# Shaping a minibinder for molybdenum cofactor guanylyltransferase

Molybdenum cofactor guanylyltransferase, here from Burkholderiales, is an enzyme that attaches a guanine nucleotide to the molybdenum cofactor. The site on it combines a helix, a neighboring stretch of chain and nearby loops. The binder is a helical protein of 92 residues.

Target sequence: MAVLERQDLSGLLLAGGEGRRMGGQDKGLLPLHGEPLAAHVLRRLAPQVGRLLVSANRHQPQYLALARALDPQAQVLSDERSLCGGEAFAGPLAGMLAGLLACQTEWLLCTPCDLPALPQDLAARLWAGSQATAGGARPLAFPRDREGRLHPACCLLRRDLAPSLSDYLARGGRRVREWMHSQGAIEVAFEHPQDLRAFANLNHPADLAALQAQPALHAAPPEC

Starting binder: NDIEEKIDEMFERGIELLDEYREAIKSGSDSEDLEKVLEKIKSLLEEVEKEEDEFREENPEEDEETKEIEFLFSLLIYFIKSVISQYNEKNQ

This is the structural model for those sequences.
Amino acid sequence: MAVLERQDLSGLLLAGGEGRRMGGQDKGLLPLHGEPLAAHVLRRLAPQVGRLLVSANRHQPQYLALARALDPQAQVLSDERSLCGGEAFAGPLAGMLAGLLACQTEWLLCTPCDLPALPQDLAARLWAGSQATAGGARPLAFPRDREGRLHPACCLLRRDLAPSLSDYLARGGRRVREWMHSQGAIEVAFEHPQDLRAFANLNHPADLAALQAQPALHAAPPEC
Amino acid sequence: NDIEEKIDEMFERGIELLDEYREAIKSGSDSEDLEKVLEKIKSLLEEVEKEEDEFREENPEEDEETKEIEFLFSLLIYFIKSVISQYNEKNQ
């Protein structure tokens, strides 16, 4: 089984959501222990990949600054560039397509901006699962947590899926799991105790407050 | 709008200073040259803090637009301080 090297992998932070349940604020920029959520996620994503990408439709200079602190060549992408006849799409698939079109590596690791406890071995575990299938290697993998919940926006994608995703979106498809299953996606179990909080979504202000109380997720800002 | 554009400009300036710092480290610049870049970064931080203070004085109401602008200032300050921290780690 070949090992996926960092230089063969790009990382994409999905920061395009409107955050309606969070009062319309940009969820990736909400503070957790004095740092934006996106900063927490990027710090865990950057060591796993050879290039950082961020899909964002607003606050692009801010996301660029956060990513460039970790990768001097990081880029911010607009979902509008993914470009189904000039119509803007909402949802994670549009950001994924933008990333697939911009990435120069064979593989893309995607993550939502609201997973501050992102596993530091996410790429390695998704890769191992994608390669170890009885029917041959799969081009797409995403986690299943110990409660059986699927987290398809946190996924490993082969770059050559871009035409299929583009076609799906052009036909009006918007359902992440539907498209991913049609491409032979593999579910990878994340059931270790260390994964317990890795995929907890931040859908309401109370979710963020609960994270504030968890020192194990705390990443202190630089001392000033 | 004008204040948001100014904040965006200050982010871009911060990114440029981070790139300048990284280039100085890579090229083996001496401590005097590194201190000059650090002084530019600290000067930017002071400028940002003054702009934030002036904004608060001119906009004492806490409506949604004012909250968004203050949040962008706090993020800019966070970013610049993280750059200063990287410099301090390298000089120890």
């Amino acid at each position: 089984m070949a090992v996926l090297e960092r230089q063969d992998l790009s990382g994409l932070l999905l920061a395009g959501g409107e955050g309606r349940r969070m009062g319309g604020q940009d969820k990736g920029l909400l503070p957790l222990h004095g740092e934006p959520l996106a900063a927490h996620v990027l710090r865990r994503l950057a060591p796993q990949v050879g290039r950082l990408l961020v899909s964002a439709n607003r606050h692009q200079p801010q996301y660029l600054a956060l990513a460039r602190a970790l990768d001097p060549q990081a880029q911010v992408l607009s979902d509008e560039r993914s470009l189904c006849g000039g119509e803007a799409f909402a949802g994670p698939l549009a950001g994924m397509l933008a990333g697939l079109l911009a990435c120069q590596t064979e593989w893309l690791l995607c993550t939502p901006c609201d997973l501050p406890a992102l596993p530091q071995d996410l790429a390695a575990r998704l890769w191992a699962g994608s390669q170890a299938t009885a029917g041959g290697a799969r081009p797409l993998a995403f986690p299943r947590d110990r409660e059986g919940r699927l987290h398809p926006a946190c996924c490993l994608l082969r770059r050559d899926l871009a035409p299929s995703l583009s076609d799906y979106l052009a036909r009006g498809g918007r359902r992440v799991r539907e498209w991913m299953h049609s491409q032979g996606a593999i579910e990878v179990a994340f059931e270790h105790p260390q994964d317990l909080r890795a995929f907890a979504n931040l859908n309401h202000p109370a979710d963020l407050a609960a994270l504030q109380a968890q020192p194990a997720l705390h990443a202190a800002p630089p001392e000033c | 709008n004008d204040i948001e554009e100014k904040i965006d400009e200050m982010f871009e300036r911060g990114i440029e200073l981070l790139d300048e710092y990284r280039e100085a480290i890579k090229s083996g610049s001496d401590s005097e040259d590194l201190e000059k870049v650090l002084e530019k970064i600290k000067s930017l931080l002071e400028e940002v803090e003054k702009e934030e203070d002036e904004f608060r004085e001119e906009n004492p109401e806490e409506d949604e637009e004012t909250k968004e602008i203050e949040f962008l200032f706090s993020l800019l300050i966070y970013f610049i301080k993280s750059v200063i921290s990287q410099y301090n780690e390298k000089n120890q």

The target's helix runs from Pro61 to Leu70, flanked by His59 and Pro72, and the neighboring stretch includes Leu29, Pro31 and Pro36. The binder faces them with its helices 1 and 3. All structures and binding effects here are computed predictions, and they may be mistaken. Each variant is built on, and compared with, the baseline: the best design up to that point.

## The margins of the interface

T66V changes a residue in the binder's helix 3 that has no lasting contact with the target. The mutation is predicted to be neutral, so the baseline stays. Valine makes no steady contact either, which probably explains why trading a hydroxyl for a methyl matters so little.

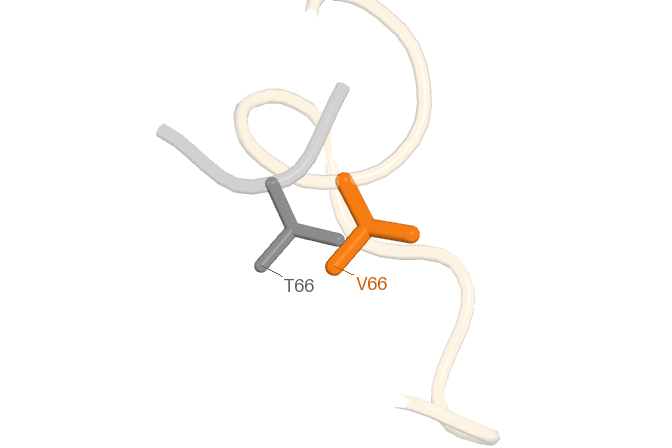
T66V, with no target residue near enough to draw; close-ups show the old side chain in gray, the new one in orange and target residues in blue. Throughout, dashed lines are the polar contacts of just the one model drawn; the discussion ignores those that don't recur across predictions.

The next variant combines L18S, K81V and S82E. The binder's Leu18 grazes the target's Arg68 and Ala69, while Lys81 and Ser82 have no steady partner. Together they are predicted to be deleterious, and no reliable bound arrangement emerges. Serine might leave helix 1 less well packed, but the blame cannot be assigned.

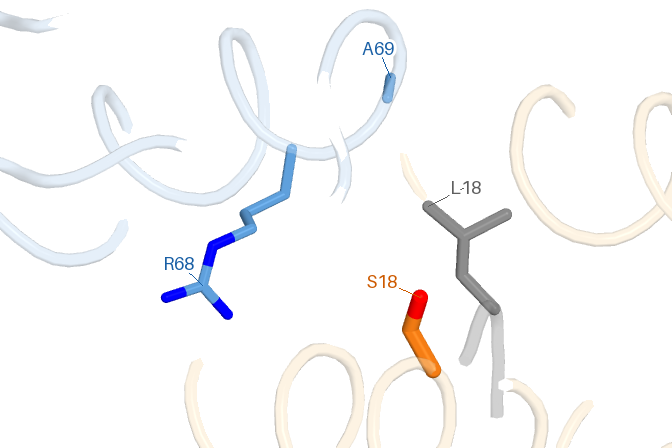
L18S beside the target's Arg68 and Ala69.

D19Y replaces a helix 1 aspartate that lightly touches the target's Arg68. This variant is expected to be a weaker binder, and its placement is uncertain. It may miss having a negative charge near the arginine.

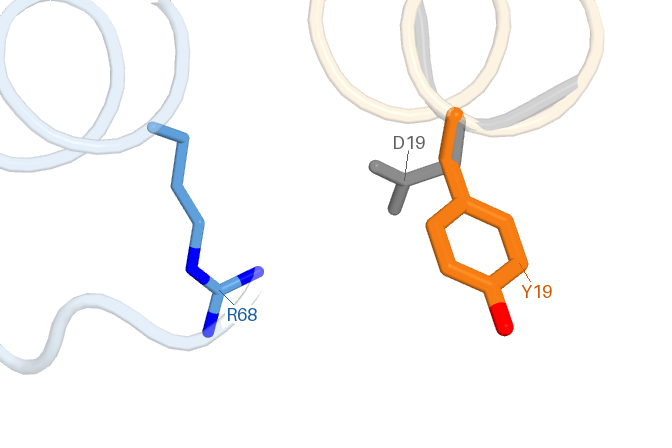
D19Y near the target's Arg68, with the variant laid onto the earlier design's pose.

## Around the target's Gln62 and Pro36

D8K, L72V and L75Y all alter neighbors of the target's Gln62. The binder's Asp8 hydrogen-bonds to it and rests on Pro61, Leu72 leans against it, and Leu75 touches it along with Leu29 and Pro36. The trio is predicted to bind more weakly, with no trustworthy docking. A lost hydrogen bond or crowding by tyrosine could be responsible, though the effects cannot be separated.

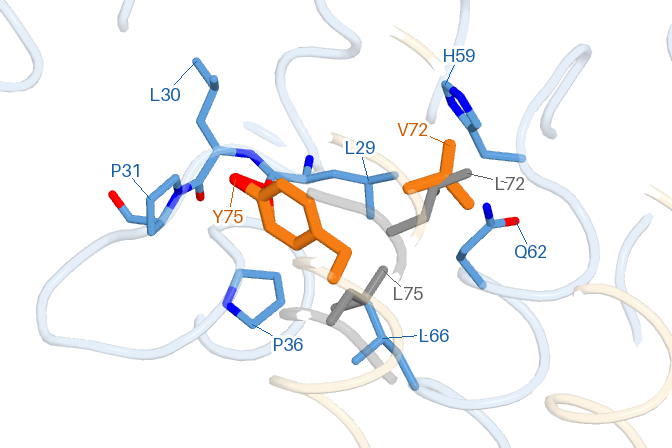
L75Y and L72V among target residues including Leu29, Pro36, His59 and Gln62.

Another variant brings together V37I, Y78W and F79W. The binder's Val37, in helix 2, has no steady target contact. In helix 3, Tyr78 lies against the target's Glu35, Pro36, Ala39 and Leu66, and Phe79 against Ala65. The combination is predicted to bind much more tightly and becomes the baseline.

Ile37 stays out of the interface, and Trp78 keeps the tyrosine's partners except Ala39. Trp79 still covers Ala65 and adds a hydrogen bond to its backbone, using a ring NH that phenylalanine lacks. That bond is an appealing explanation, but the three mutations share the credit.

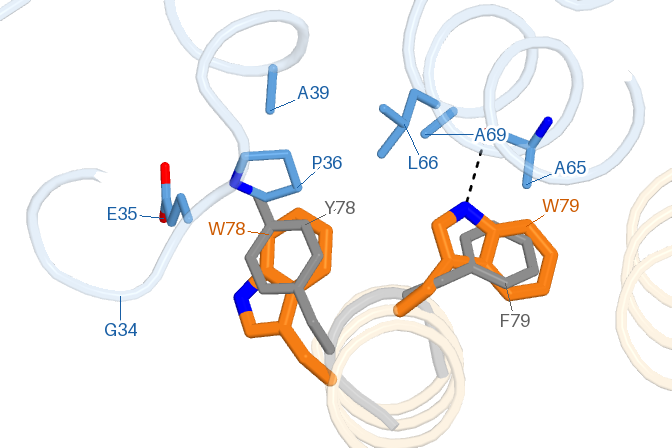
Y78W and F79W with target residues including Glu35, Pro36, Ala65 and Leu66.

D8E lengthens the binder's aspartate, which contacts the target's Pro61 and hydrogen-bonds to Gln62. The prediction is for weaker binding. Glu8 still reaches Pro61, but the hydrogen bond is gone. The charge is unchanged, so the extra carbon probably puts the carboxylate out of position.

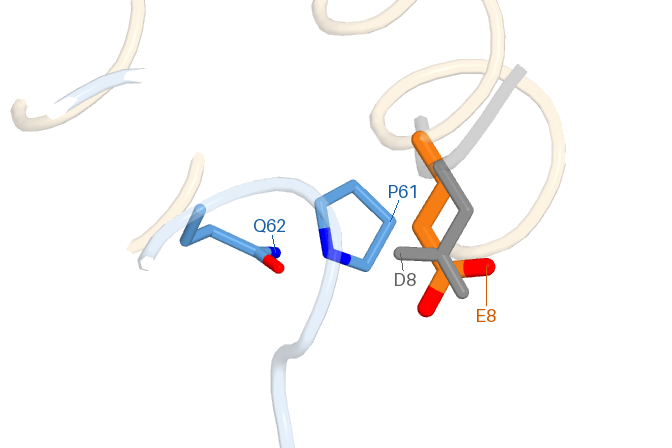
D8E next to the target's Pro61 and Gln62.

## Along the target's helix

L18Y, F71Y and Q86L arrive together. The binder's Leu18 brushes the target's Arg68, Phe71 sits against Leu29, and Gln86 just reaches Ala69. This set is predicted to be strongly deleterious.

Tyr71 gains a hydrogen bond to the Leu29 backbone and touches Pro31, Tyr18 only skims Arg68 and Ala69, and Leu86 has no steady contact. Elsewhere, the binder's Arg22 loses its hydrogen bond to the Ala69 backbone and sits close to the like-charged Arg68. That disturbance may outweigh the new bond.

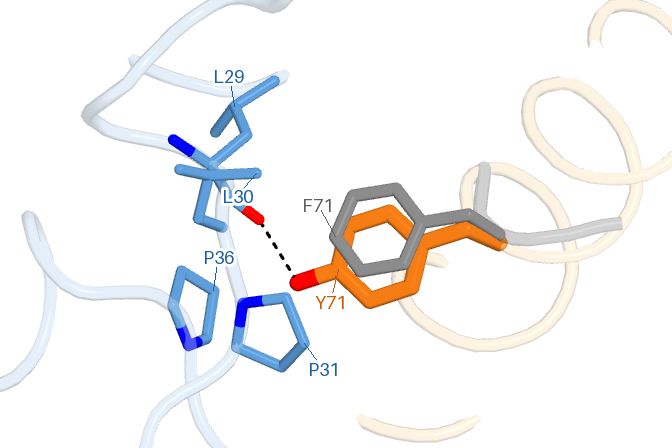
F71Y near the target's Leu29, Leu30, Pro31 and Pro36.

D8V puts a nonpolar side chain where the binder's aspartate meets the target's Pro61 and Gln62. The variant is expected to be a much weaker binder. Valine touches Pro61 but cannot hydrogen-bond through its side chain. As with glutamate, the missing link to Gln62 is the likely cost.

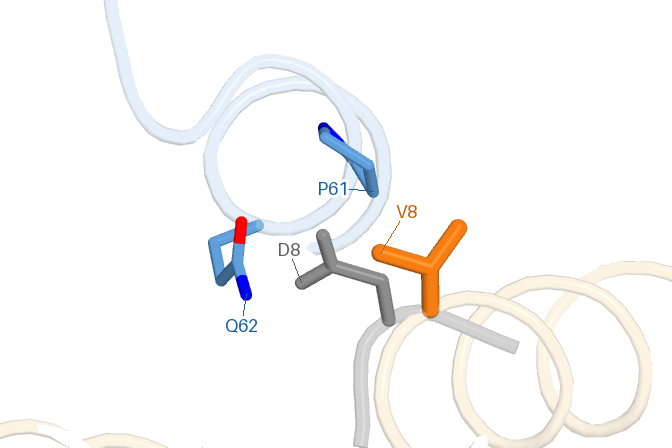
D8V beside the target's Pro61 and Gln62.

I7L, D8L and E12D alter the same end of helix 1. Besides Asp8's contacts with the target's Pro61 and Gln62, Ile7 grazes Gln62 and Glu12 grazes Pro61. The three are predicted to be very damaging, and the binder finds no dependable position. Losing Asp8 could account for this, though the other mutations may contribute.

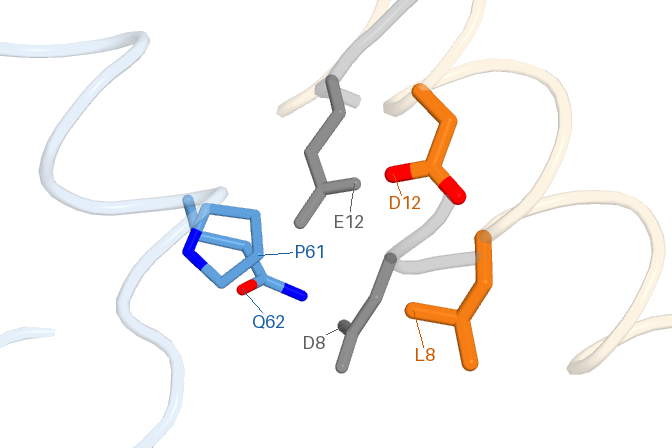
D8L and E12D with the target's Pro61 and Gln62.

F11W enlarges a helix 1 ring that lies on the target's Gln62 and Ala65. Binding is predicted to be far weaker, with no convincing complex to inspect. Phenylalanine may already fill the space between the helices, leaving no room for a second ring.

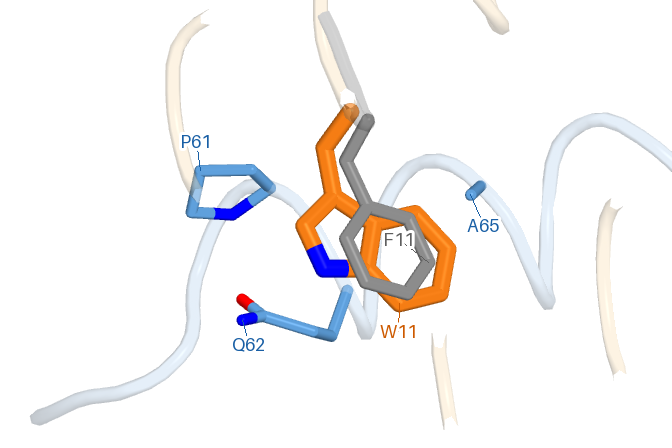
F11W facing the target's Pro61, Gln62 and Ala65.

W79I replaces the binder's tryptophan that covers the target's Ala65 and hydrogen-bonds to its backbone. The mutation is predicted to be severely deleterious and leaves the binding mode unresolved. Isoleucine has neither the NH nor the flat face that tryptophan shares with the original phenylalanine, and either loss could matter.

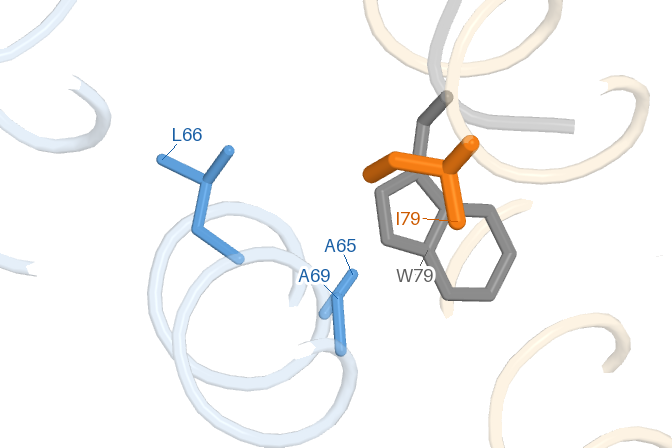
W79I opposite the target's Ala65, Leu66 and Ala69.

L18Y now appears alone, replacing the binder's light touch on the target's Arg68. It is predicted to bind much more weakly, without a credible docked structure. So slight a contact does not explain this, although the ring might disturb packing near the binder's Arg22. The mutation could by itself account for the earlier result with F71Y and Q86L.

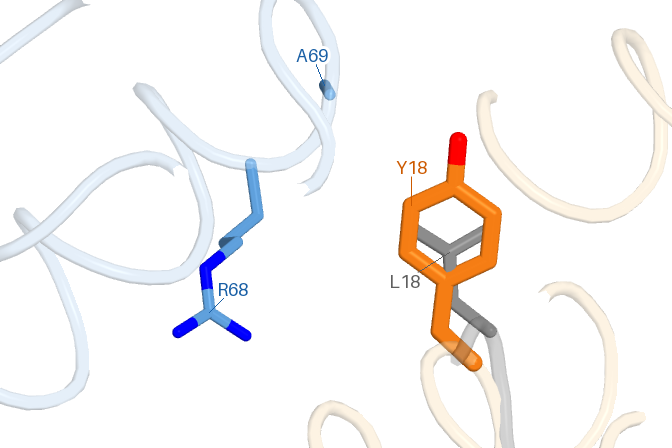
L18Y beside the target's Arg68 and Ala69.

## Helix 3 near the target's Leu29 and His59

F71N swaps the binder's ring resting on the target's Leu29 for a small amide. This is predicted to be beneficial, and the baseline takes it up. Asn71 only grazes the target's Gln25, so the contacts do not explain the gain. A polar group may simply suit this edge of the site.

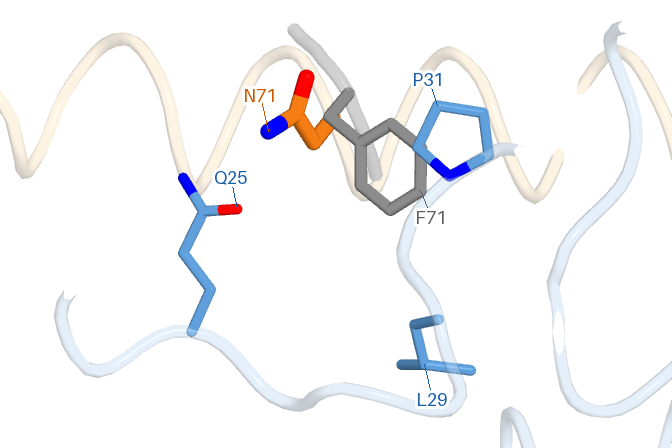
F71N with the target's Gln25, Leu29 and Pro31.

T66V returns on the new baseline, where the binder's Thr66 still lacks a steady partner. It is again predicted to be tolerated, with no real gain, and is not kept. Valine likewise stays clear of the target.

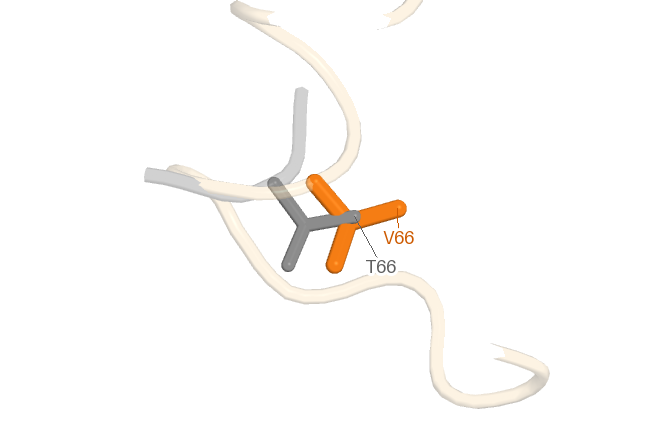
T66V, with no target residue close enough to be drawn.

L72I reshapes the binder's leucine that leans on the target's Gln62. The variant is expected to be a weaker binder. Isoleucine only skims His59 and Gln62. It is the same size as leucine but branches nearer the backbone, which probably spoils the fit and also suits a helix less well.

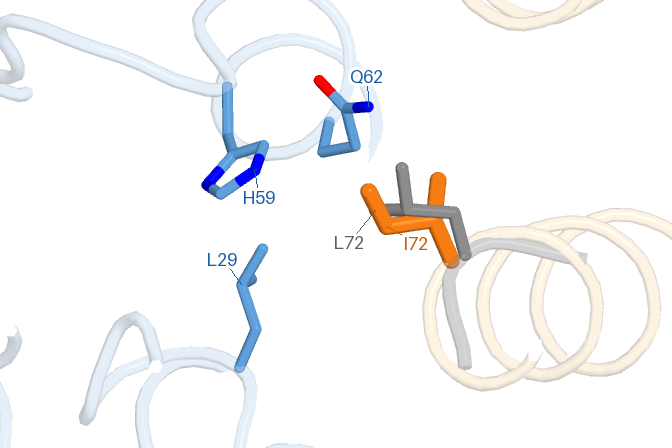
L72I near the target's Leu29, His59 and Gln62.

L72V puts a shorter side chain at that same contact with the target's Gln62. It is predicted to be highly damaging. Valine makes only a faint contact with Gln62. It branches like isoleucine and has one carbon fewer, so the larger loss suggests that reach matters here.

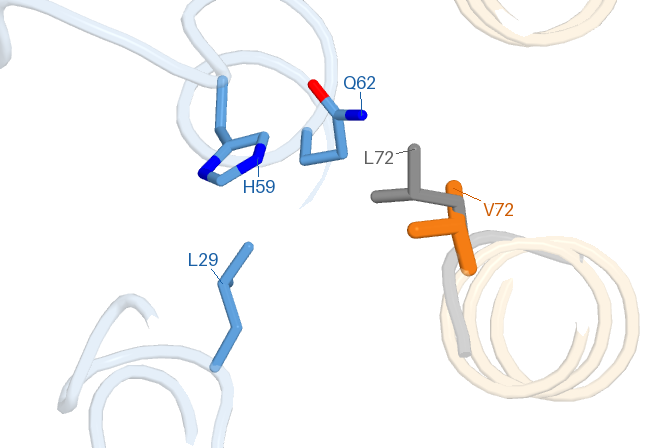
L72V near the target's Leu29, His59 and Gln62.

## Beside the target's Pro72 and Pro36

R22G removes a helix 1 side chain that hydrogen-bonds to the backbone of the target's Arg68 and Ala69 and lies against Pro72. Far weaker binding is predicted. Glycine holds none of these contacts. Arginine probably caps the free carbonyls at the end of the target's helix, and glycine may also loosen the binder's own helix.

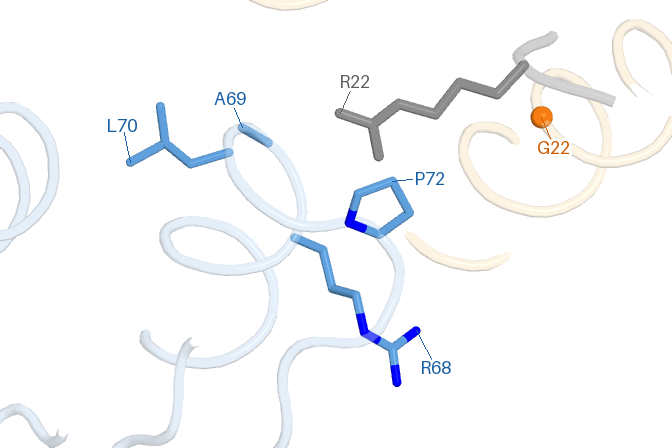
R22G opposite the target's Arg68, Ala69, Leu70 and Pro72.

L75V trims the binder's leucine that contacts the target's Leu29, Pro36 and Gln62. The mutation is predicted to be advantageous and joins the baseline. Val75 touches only Pro36, but the binder's Asn71 now hydrogen-bonds to the Leu29 backbone, and Leu72 settles against His59. The smaller side chain seems to let helix 3 seat better.

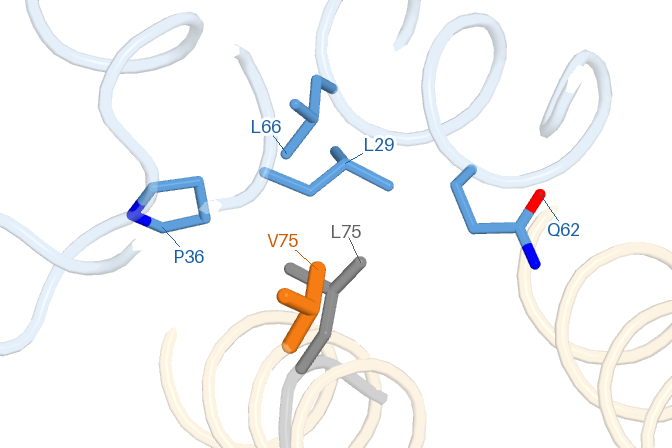
L75V among the target's Leu29, Pro36, Gln62 and Leu66.

## What the target wants from a binder

The best design overall carries V37I, F71N, L75V, Y78W and F79W. It is predicted to bind much more tightly than the starting binder, with a confidently modelled interface.

Final binder: NDIEEKIDEMFERGIELLDEYREAIKSGSDSEDLEKILEKIKSLLEEVEKEEDEFREENPEEDEETKEIENLFSVLIWWIKSVISQYNEKNQ

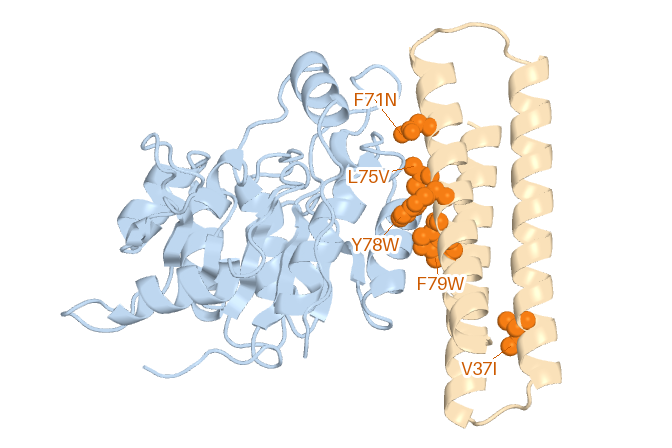
The final complex, with the target in pale blue, the binder in pale orange and side chains that differ from the start as orange spheres.

On the binder's helix 1, the predictions favor polar anchors at both ends of the target's helix: a short aspartate at position 8 for Gln62, and arginine at 22 for the Arg68 and Ala69 backbone. Between them, Phe11 and Ile15 cover the target's Ala65, and Asp19 forms a salt bridge with Arg68 in the final model.

On helix 3, they favor a small polar residue at 71 by the target's Leu29 backbone, leucine at 72 against His59, and a compact valine at 75 on Pro36. The binder's Glu68 also hydrogen-bonds to His59, though it is never varied. The favored tryptophans come as a pair, with 78 spread over the target's Pro36 and Leu66, and 79 bonded to the Ala65 backbone.

The predictions argue against lengthening Asp8 or making it nonpolar, stripping away Arg22, putting tryptophan at 11 or tyrosine at 18 or 19, and using side chains that branch near the backbone at 72 or 79.